# Minibinder mutations at the interface with EngB

The target is the probable GTP-binding protein EngB from Natranaerobius thermophilus.

Target sequence: MKVTNAEYMASAYLSSQFPSEMYPEISFIGRSNVGKSSLINTLINRKNLAYTSKQPGKTRTINFFLINKSLYFVDLPGYGFAKVSKTMQKDWEQLVNAYLSQRNTLKLSILIIDGRHGPKDADIDMFDYLLDFERPVLLVATKMDKVKANKRKQRITEMRSALELDQDDELITFSSATGEGKNELWQIIEDLL

Starting minibinder sequence: DKELKAMLKEYEKLKKKIEKYEKWLKENKGKSSKKRWKYVKWKLAMAEFRLFRVVKRIKEYLQ

In silico complex, binder last:
């Protein structure tokens, strides 16, 4: 996909603040610091568009980016923070549940997992949670440039086993540093449009 | 020719996989754990999604 326009459209911390369902939506989900913002920015050829959602002290929000005036990228708040209260975690879960259960225009959820160290227990729990909804869930392993070349096959095998994938279930490998997986992700997204 | 044959082979493989998952879900409703049921439903959904994409690529190749 050639991205000719990418703009921040909305920030929601309540379901009443979700924008009108005018465009197909791709949601992005991952542990905090998994590289979700970098992945989004790499897909849209921007340096900092997604970073504004990471400012210290901000409430957890769902951010909508309008791409080519025809597609929403929906950035869900990160999960698995070690330093959050149980109340804040519950509020996060309620907001994310409201989005995943209400949006008829959501076509695909992308679950992003660290290719070096993941999946963690929180990633497995999030994957199980996403399976309660009626949309496809695409699994993406980030930061593959940081996996040593001679360990790459082993890491992929370990991730597949931990996620209970058989040999032809998709697991997309990605790197914001090298651009690995960018074209493959765009092909999958474009096929939905 | 070689590319088309590969896409048609993938199409047939996915159709068989979908049938297998549909049969498993029908036979195991209420008998498996909720987690395993959800996982097989996810595998079916992803296979259907991939089949849709393969059909689209075949149509584009043949036009």
């Amino acid at each position: 996909m050639k991205v000719t326009n990418a703009e921040y459209m909305a920030s929601a911390y309540l379901s009443s603040q979700f924008p009108s369902e005018m465009y197909p939506e791709i949601s992005f989900i991952g542990r905090s610091n998994v590289g979700k913002s970098s992945l989004i920015n790499t897909l849209i050829n921007r340096k900092n568009l997604a970073y504004t959602s990471k400012q210290p002290g901000k409430t957890r929000t769902i951010n909508f980016f309008l791409i080519n005036k025809s597609l929403y990228f929906v950035d869900l708040p990160g999960y698995g923070f070690a330093k959050v209260s149980k109340t804040m975690q519950k509020d996060w879960e309620q907001l994310v549940n409201a989005y995943l259960s209400q949006r008829n225009t959501l076509k695909l959820s992308i679950l992003i997992i660290d290719g070096r160290h993941g999946p963690k227990d929180a990633d497995i729990d999030m994957f199980d949670y996403l399976l309660d909804f009626e949309r496809p869930v695409l699994l993406v392993a980030t930061k593959m440039d940081k996996v040593k070349a001679n360990k790459r096959k082993q890491r992929i095998t370990e991730m597949r086993s931990a996620l209970e994938l058989d040999q032809d279930d998709e697991l997309i490998t990605f790197s914001s540093a090298t651009g690995e997986g960018k074209n493959e992700l765009w092909q999958i997204i474009e096929d939905l449009l | 020719d070689k590319e088309l044959k590969a896409m048609l082979k993938e199409y047939e493989k996915l159709k068989k996989k979908i049938e297998k998952y549909e049969k498993w879900l029908k036979e195991n409703k209420g008998k498996s754990s909720k987690k395993r049921w959800k996982y097989v439903k996810w595998k079916l959904a992803m296979a259907e999604f991939r089949l849709f994409r393969v059909v689209k690529r075949i149509k584009e190749y043949l036009q």

All structures and binding effects described here are predicted by computation, and none is measured in a laboratory.

## Polar contacts around the interface

The first candidate carries K38I, which in silico should lower affinity sharply relative to the starting design. Lys38, on the binder's second helix, forms salt bridges with target Asp128 and Asp132, hydrogen-bonds to the Asp128 backbone and rests against Leu131. Isoleucine is short, branched and uncharged, so it probably cannot serve this acidic patch, although the modelled complex is too uncertain for its contacts to be read. The starting design remains the incumbent.

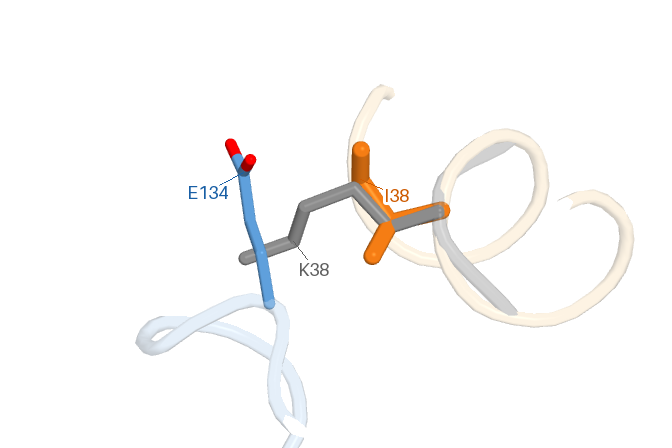
K38I near target Glu134, with the old binder laid onto the new pose; in the close-ups, old side chains are gray, new ones orange and target residues blue. The close-ups each come from a single predicted structure, whose polar contacts are dashed; the discussion ignores those that don't recur across predictions.

The pair K13Y/K38Y marks a predicted decline in affinity from the incumbent. On the first helix, Tyr13 hydrogen-bonds to target Asp168, which the lysine only grazed. Binder Tyr38 lies against target Leu131 and Asp132 but gives up the salt bridges and backbone hydrogen bond. Lost charge at position 38 would also fit the K38I result, though the effects of these mutations cannot be separated. Neither is kept.

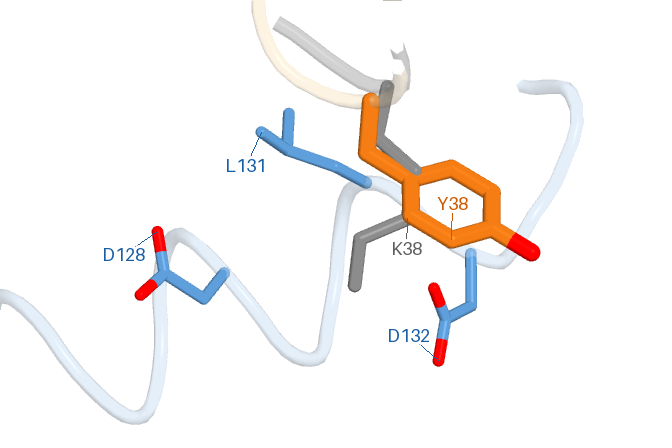
K38Y with target Asp128, Leu131 and Asp132.

The computed effect of K17H is neutral for binding. Lys17, on the binder's first helix, forms a salt bridge with target Asp169, whereas histidine only brushes Asp168. Binder Tyr39 picks up a hydrogen bond to target Asp169, which may offset the loss. The incumbent stands.

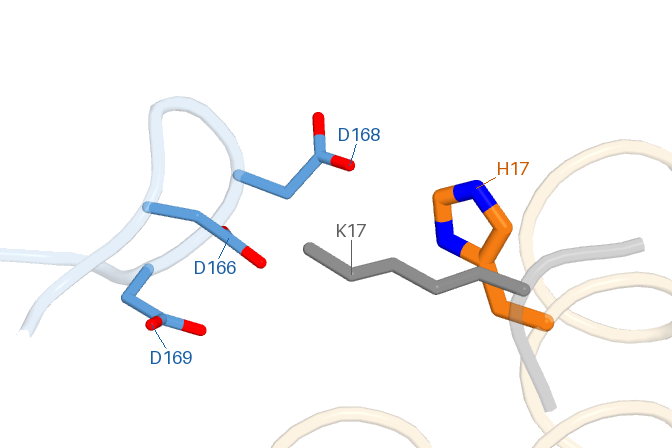
K17H with target Asp166, Asp168 and Asp169.

When R53H is applied, modelled binding persists essentially unchanged. Arg53, on the second helix, pairs with target Glu170 and lies against Ile188 and Asp191. Histidine instead hydrogen-bonds to the target's Asp191 backbone and touches Asp191 and Leu192. The two arrangements appear to be of similar value, and the arginine stays.

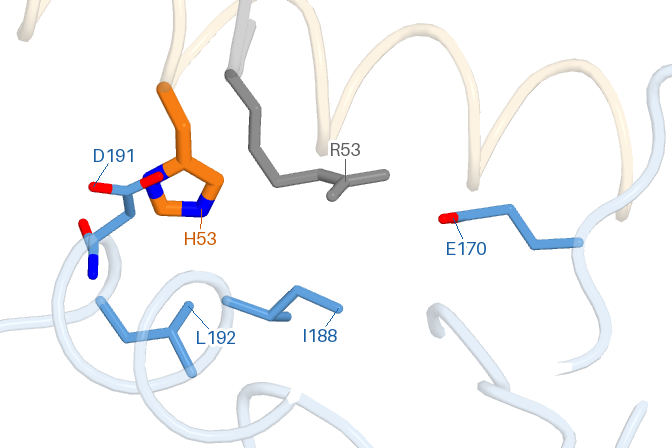
R53H with target Glu170, Ile188, Asp191 and Leu192.

The predicted affinity conferred by K56N roughly equals that of the incumbent. Binder Lys56 hydrogen-bonds to the backbone of Glu190 and Asp191, near the end of the target's last helix. The shorter asparagine retains the bond to Asp191, which suggests that reaching Glu190 adds little. The mutation is not carried forward.

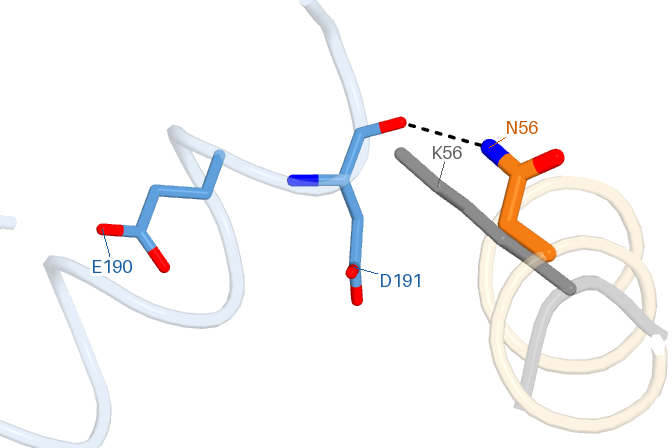
K56N with target Glu190 and Asp191.

In the computational screen, K17N is predicted to strengthen binding. The binder trades the lysine's salt bridge with target Asp169 for a hydrogen bond from Asn17 to Asp168, while binder Lys43 settles against Asp169. A compact amide may suit this acidic loop because it engages Asp168 directly, as histidine did not. This candidate becomes the incumbent.

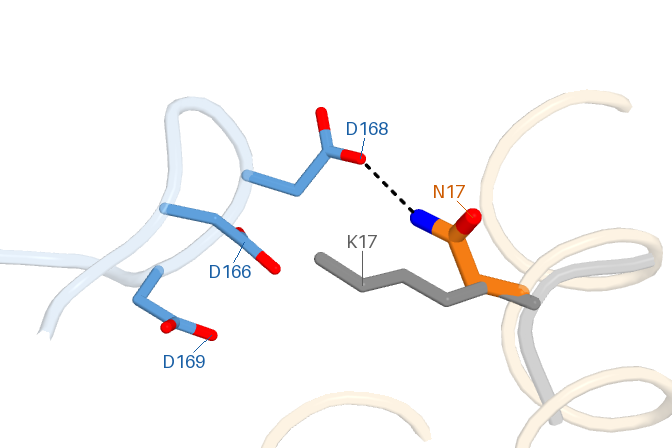
K17N with target Asp166, Asp168 and Asp169.

## The hydrophobic center and its flanks

In silico, A45I should raise affinity for the target. Ala45, midway along the binder's second helix, has no steady partner, but isoleucine reaches target Glu134 and Pro136. One turn away, binder Phe49 gains contact with target Leu108 and Pro136. The added nonpolar burial plausibly outweighs the salt bridges lost between binder Lys41 and target Glu134 and between binder Arg53 and target Glu170. A45I joins K17N in the incumbent.

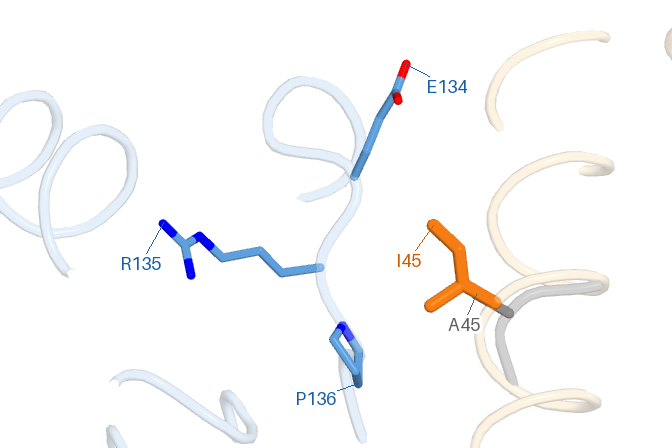
A45I with target Glu134, Arg135 and Pro136.

For W42Y, the expected affinity is a step down from the incumbent. Binder Trp42 sits among target Phe127, Leu131, Leu139, Leu165 and Asp169 and hydrogen-bonds to the Val137 backbone. Tyrosine preserves that bond and still meets Phe127 and Leu131, but no longer reaches the others. The pocket seems to need the breadth of the indole ring, and tryptophan is retained.

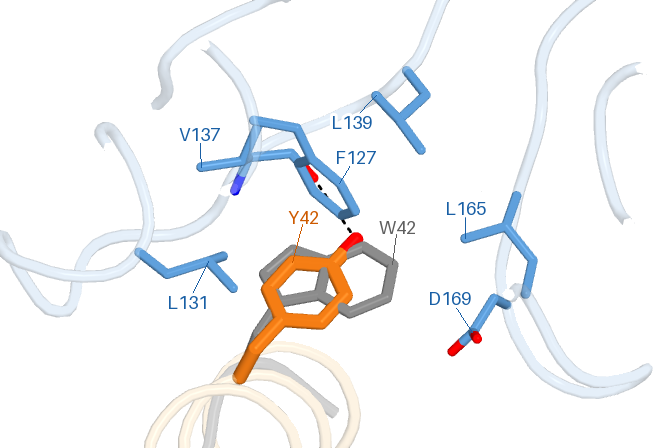
W42Y with target Phe127, Leu131, Val137, Leu139, Leu165 and Asp169.

The candidate N17R/K56Y has a neutral predicted effect on binding. Binder Arg17 replaces the asparagine's hydrogen bond to target Asp168 with a salt bridge, while binder Lys13 loses its own bridge to that residue. Binder Tyr56 stays against target Asp191 but gives up the backbone hydrogen bonds. The exchanges may each be minor or may cancel, and neither mutation is adopted.

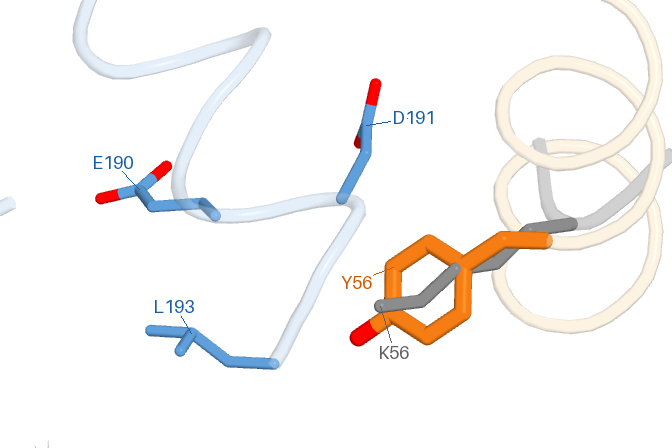
K56Y with target Glu190, Asp191 and Leu193.

When F52R is applied, binding is expected to stay as it is. Binder Phe52 only skims target Asp191, and arginine finds no lasting partner despite the negative charge nearby. Position 52 appears to lie just outside the working face of the second helix. The incumbent is unchanged.

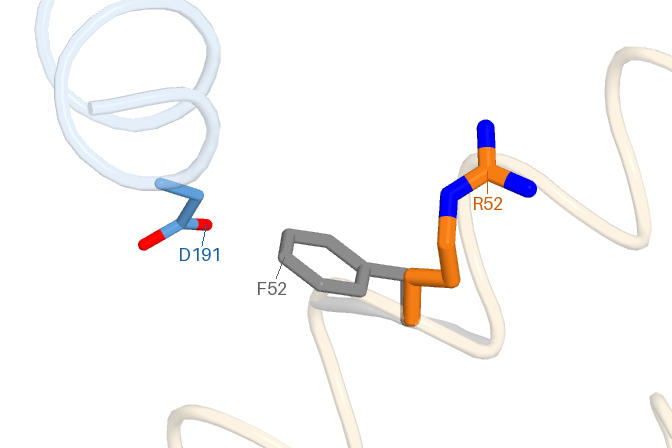
F52R with target Asp191.

## The acidic loop

The computed affinity conferred by K43H trails that of the incumbent. Binder Lys43 forms salt bridges with target Asp166 and Asp169. Histidine keeps contact with Asp169 through a hydrogen bond but loses Asp166. Being shorter and mostly uncharged at neutral pH, it is probably a poorer match for these clustered carboxylates. Lysine stays.

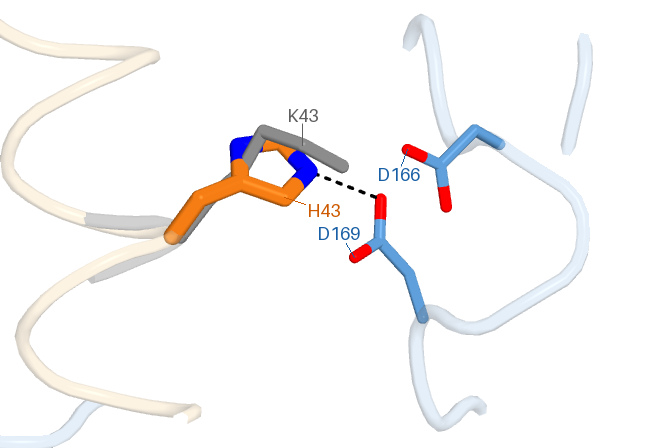
K43H with target Asp166 and Asp169.

The screen predicts that Y39R strengthens binding slightly. In the incumbent, binder Tyr39 simply leans on target Glu164. Arginine forms a salt bridge with that residue, hydrogen-bonds to the target's Leu163 backbone and lies along Phe127. A long cationic side chain seems suited to this boundary between acidic loop and nonpolar pocket, and Y39R enters the incumbent.

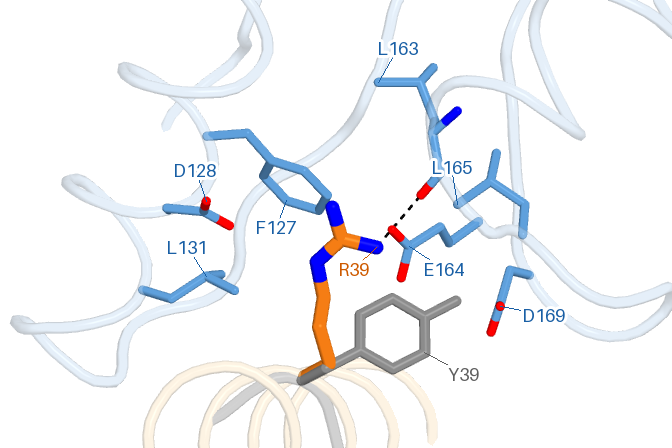
Y39R with target residues including Phe127, Leu163 and Glu164.

## The outer edges

In silico, Y21N/F52K should not alter affinity. In the incumbent, binder Tyr21 makes only glancing contact with target Asp166 and Asp168, as binder Phe52 does with Asp191. Neither replacement holds a steady contact, so both aromatic rings appear dispensable. The salt bridge from binder Arg39 to target Glu164 also disappears without evident cost. The pair is set aside.

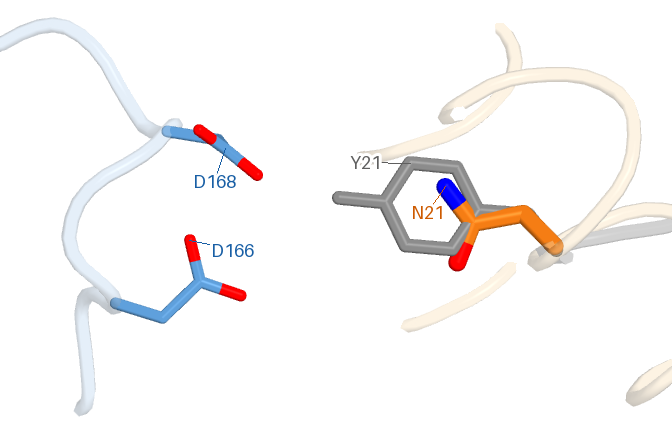
Y21N with target Asp166 and Asp168.

K16R shows no departure from the incumbent in predicted affinity. Neither lysine nor arginine at this first-helix position contacts the target steadily, and the charge is conserved. Some distant contacts shift, including a new salt bridge from binder Lys35 to target Glu164, but they have no clear link to the mutation. The binder keeps Lys16.

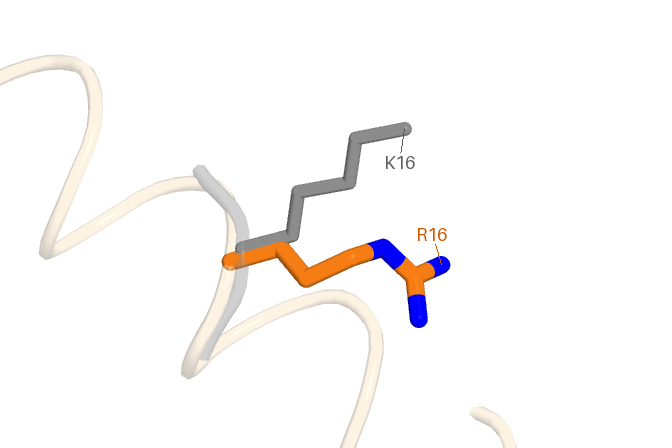
K16R, with no target residue close enough to be drawn.

The modelled effect of R57S is neutral for binding. Arg57, late in the binder's second helix, lies at the limit of contact with target Gln187 and Asp191, and serine falls short of both. There was apparently little to lose at this position, and the incumbent stands.

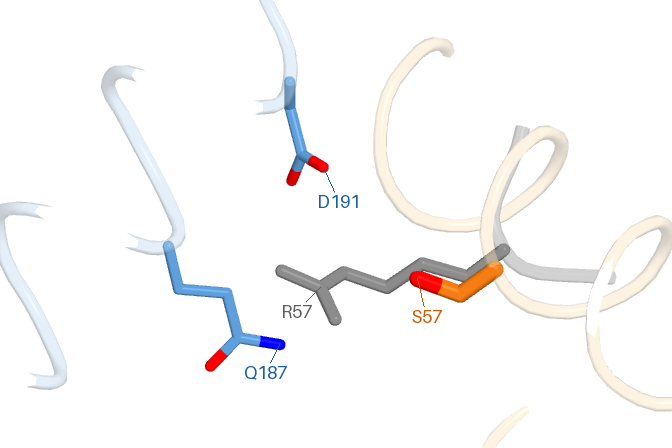
R57S with target Gln187 and Asp191.

With E48I/F52D applied, the predicted hold on the target persists unchanged. Binder position 48 has no steady contact as either glutamate or isoleucine, and Asp52 loses the phenylalanine's marginal approach to target Asp191. Tolerance of such different chemistry suggests that both positions face mainly solvent. The candidate is not carried forward.

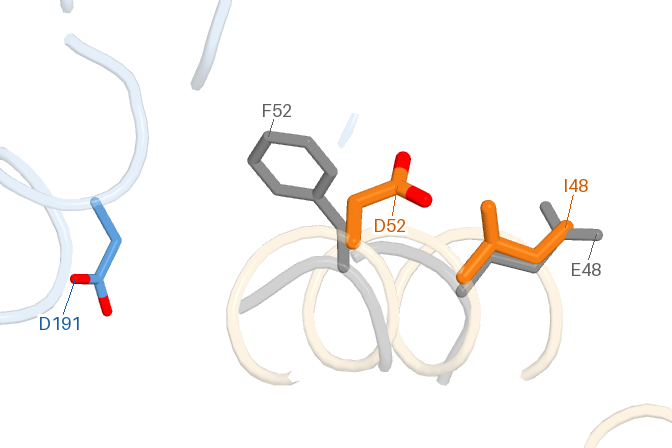
E48I/F52D with target Asp191.

The expected affinity with K34Y matches that of the incumbent. Binder Lys34, early in the second helix, has no steady partner, whereas tyrosine hydrogen-bonds to target Asp132. An exposed bond of this kind competes with water and may be worth little, or it may be offset by losses elsewhere, such as the contact of binder Phe49 with target Pro136. The lysine is retained.

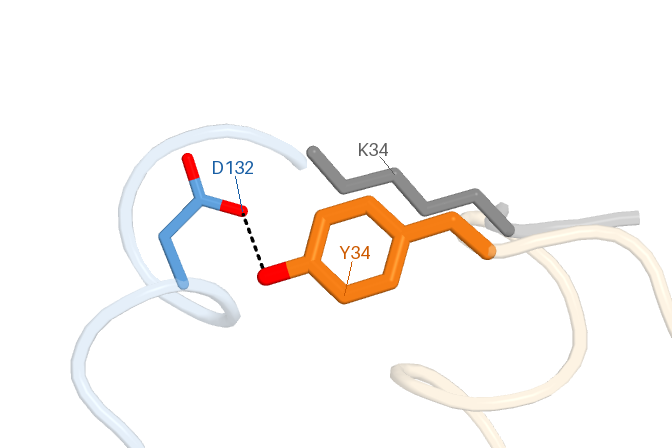
K34Y with target Asp132.

## Carboxylates bordering the center

In the computational screen, K38R is predicted to weaken binding slightly. Arginine keeps the salt bridge with target Asp132 but loses the lysine's hydrogen bond to the Asp128 backbone and its contact with Leu131. The penalty is milder than in the candidates with isoleucine or tyrosine here, suggesting that charge matters most and that lysine's shape adds a closer fit. The binder keeps Lys38.

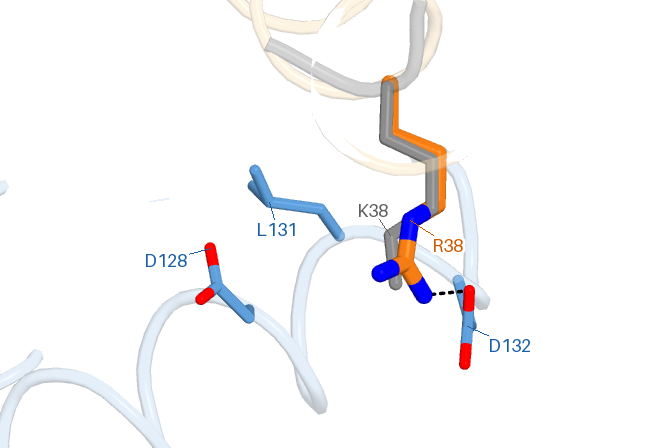
K38R with target Asp128, Leu131 and Asp132.

In silico, R50F/F52D should raise affinity for the target. Binder Phe50 lies against target Glu170, as the arginine did, but lacks its hydrogen bond to the Asp168 backbone. Binder Asp52 drops the faint contact with target Asp191, and binder Lys41 gains one with target Glu134. These contacts do not readily explain the improvement. F52D also appeared in a neutral candidate with E48I, but R50F is never tried alone, so the gain is assigned to the pair. Both mutations are kept.

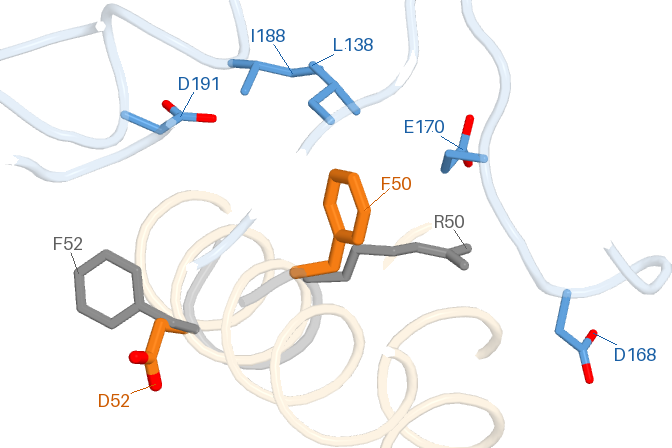
R50F/F52D with target Leu138, Asp168, Glu170, Ile188 and Asp191.

## The interface as a whole

The best design overall carries K17N/Y39R/A45I/R50F/F52D. It is predicted to bind far better than the starting design, and its interface is modelled with confidence.

Final sequence: DKELKAMLKEYEKLKKNIEKYEKWLKENKGKSSKKRWKRVKWKLIMAEFFLDRVVKRIKEYLQ

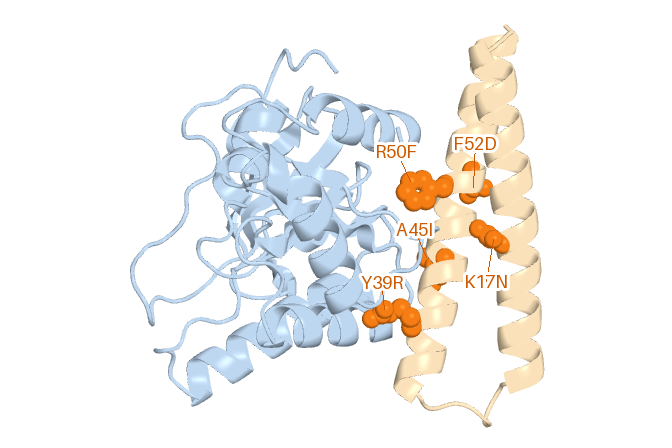
The whole final complex, with the target in pale blue, the binder in pale orange and the side chains that differ from the start as orange spheres.

The predictions favor a binder that lays one helix across the target, with large nonpolar side chains along its middle. Binder Trp42 fills the pocket lined by target Phe127, Leu131, Leu139 and Leu165 while bonding to the Val137 backbone, and binder Ile45 extends the buried surface to target Pro136. Binder Met46 and Phe49 continue this stripe toward target Leu138, Ile188 and Leu192, although neither is varied. Phenylalanine at binder position 50 is favored in combination with aspartate at 52.

Around that center, the predictions favor cations and hydrogen-bond donors fitted to the target's acidic residues. These are lysine at binder position 38 for target Asp128 and Asp132, lysine at 43 for Asp166 and Asp169, and asparagine at 17 for Asp168. Arginine at 39, beside target Leu163 and Glu164, adds a slight advantage.

The predictions disfavor replacing the lysine at 38 or 43, especially with an uncharged residue, and shrinking the ring at 42. The substitutions tried at binder positions 16, 21, 34, 48, 53, 56 and 57 leave predicted binding about the same, so these sites offer some freedom, and a new polar contact at the edge is not by itself a sign of a better design.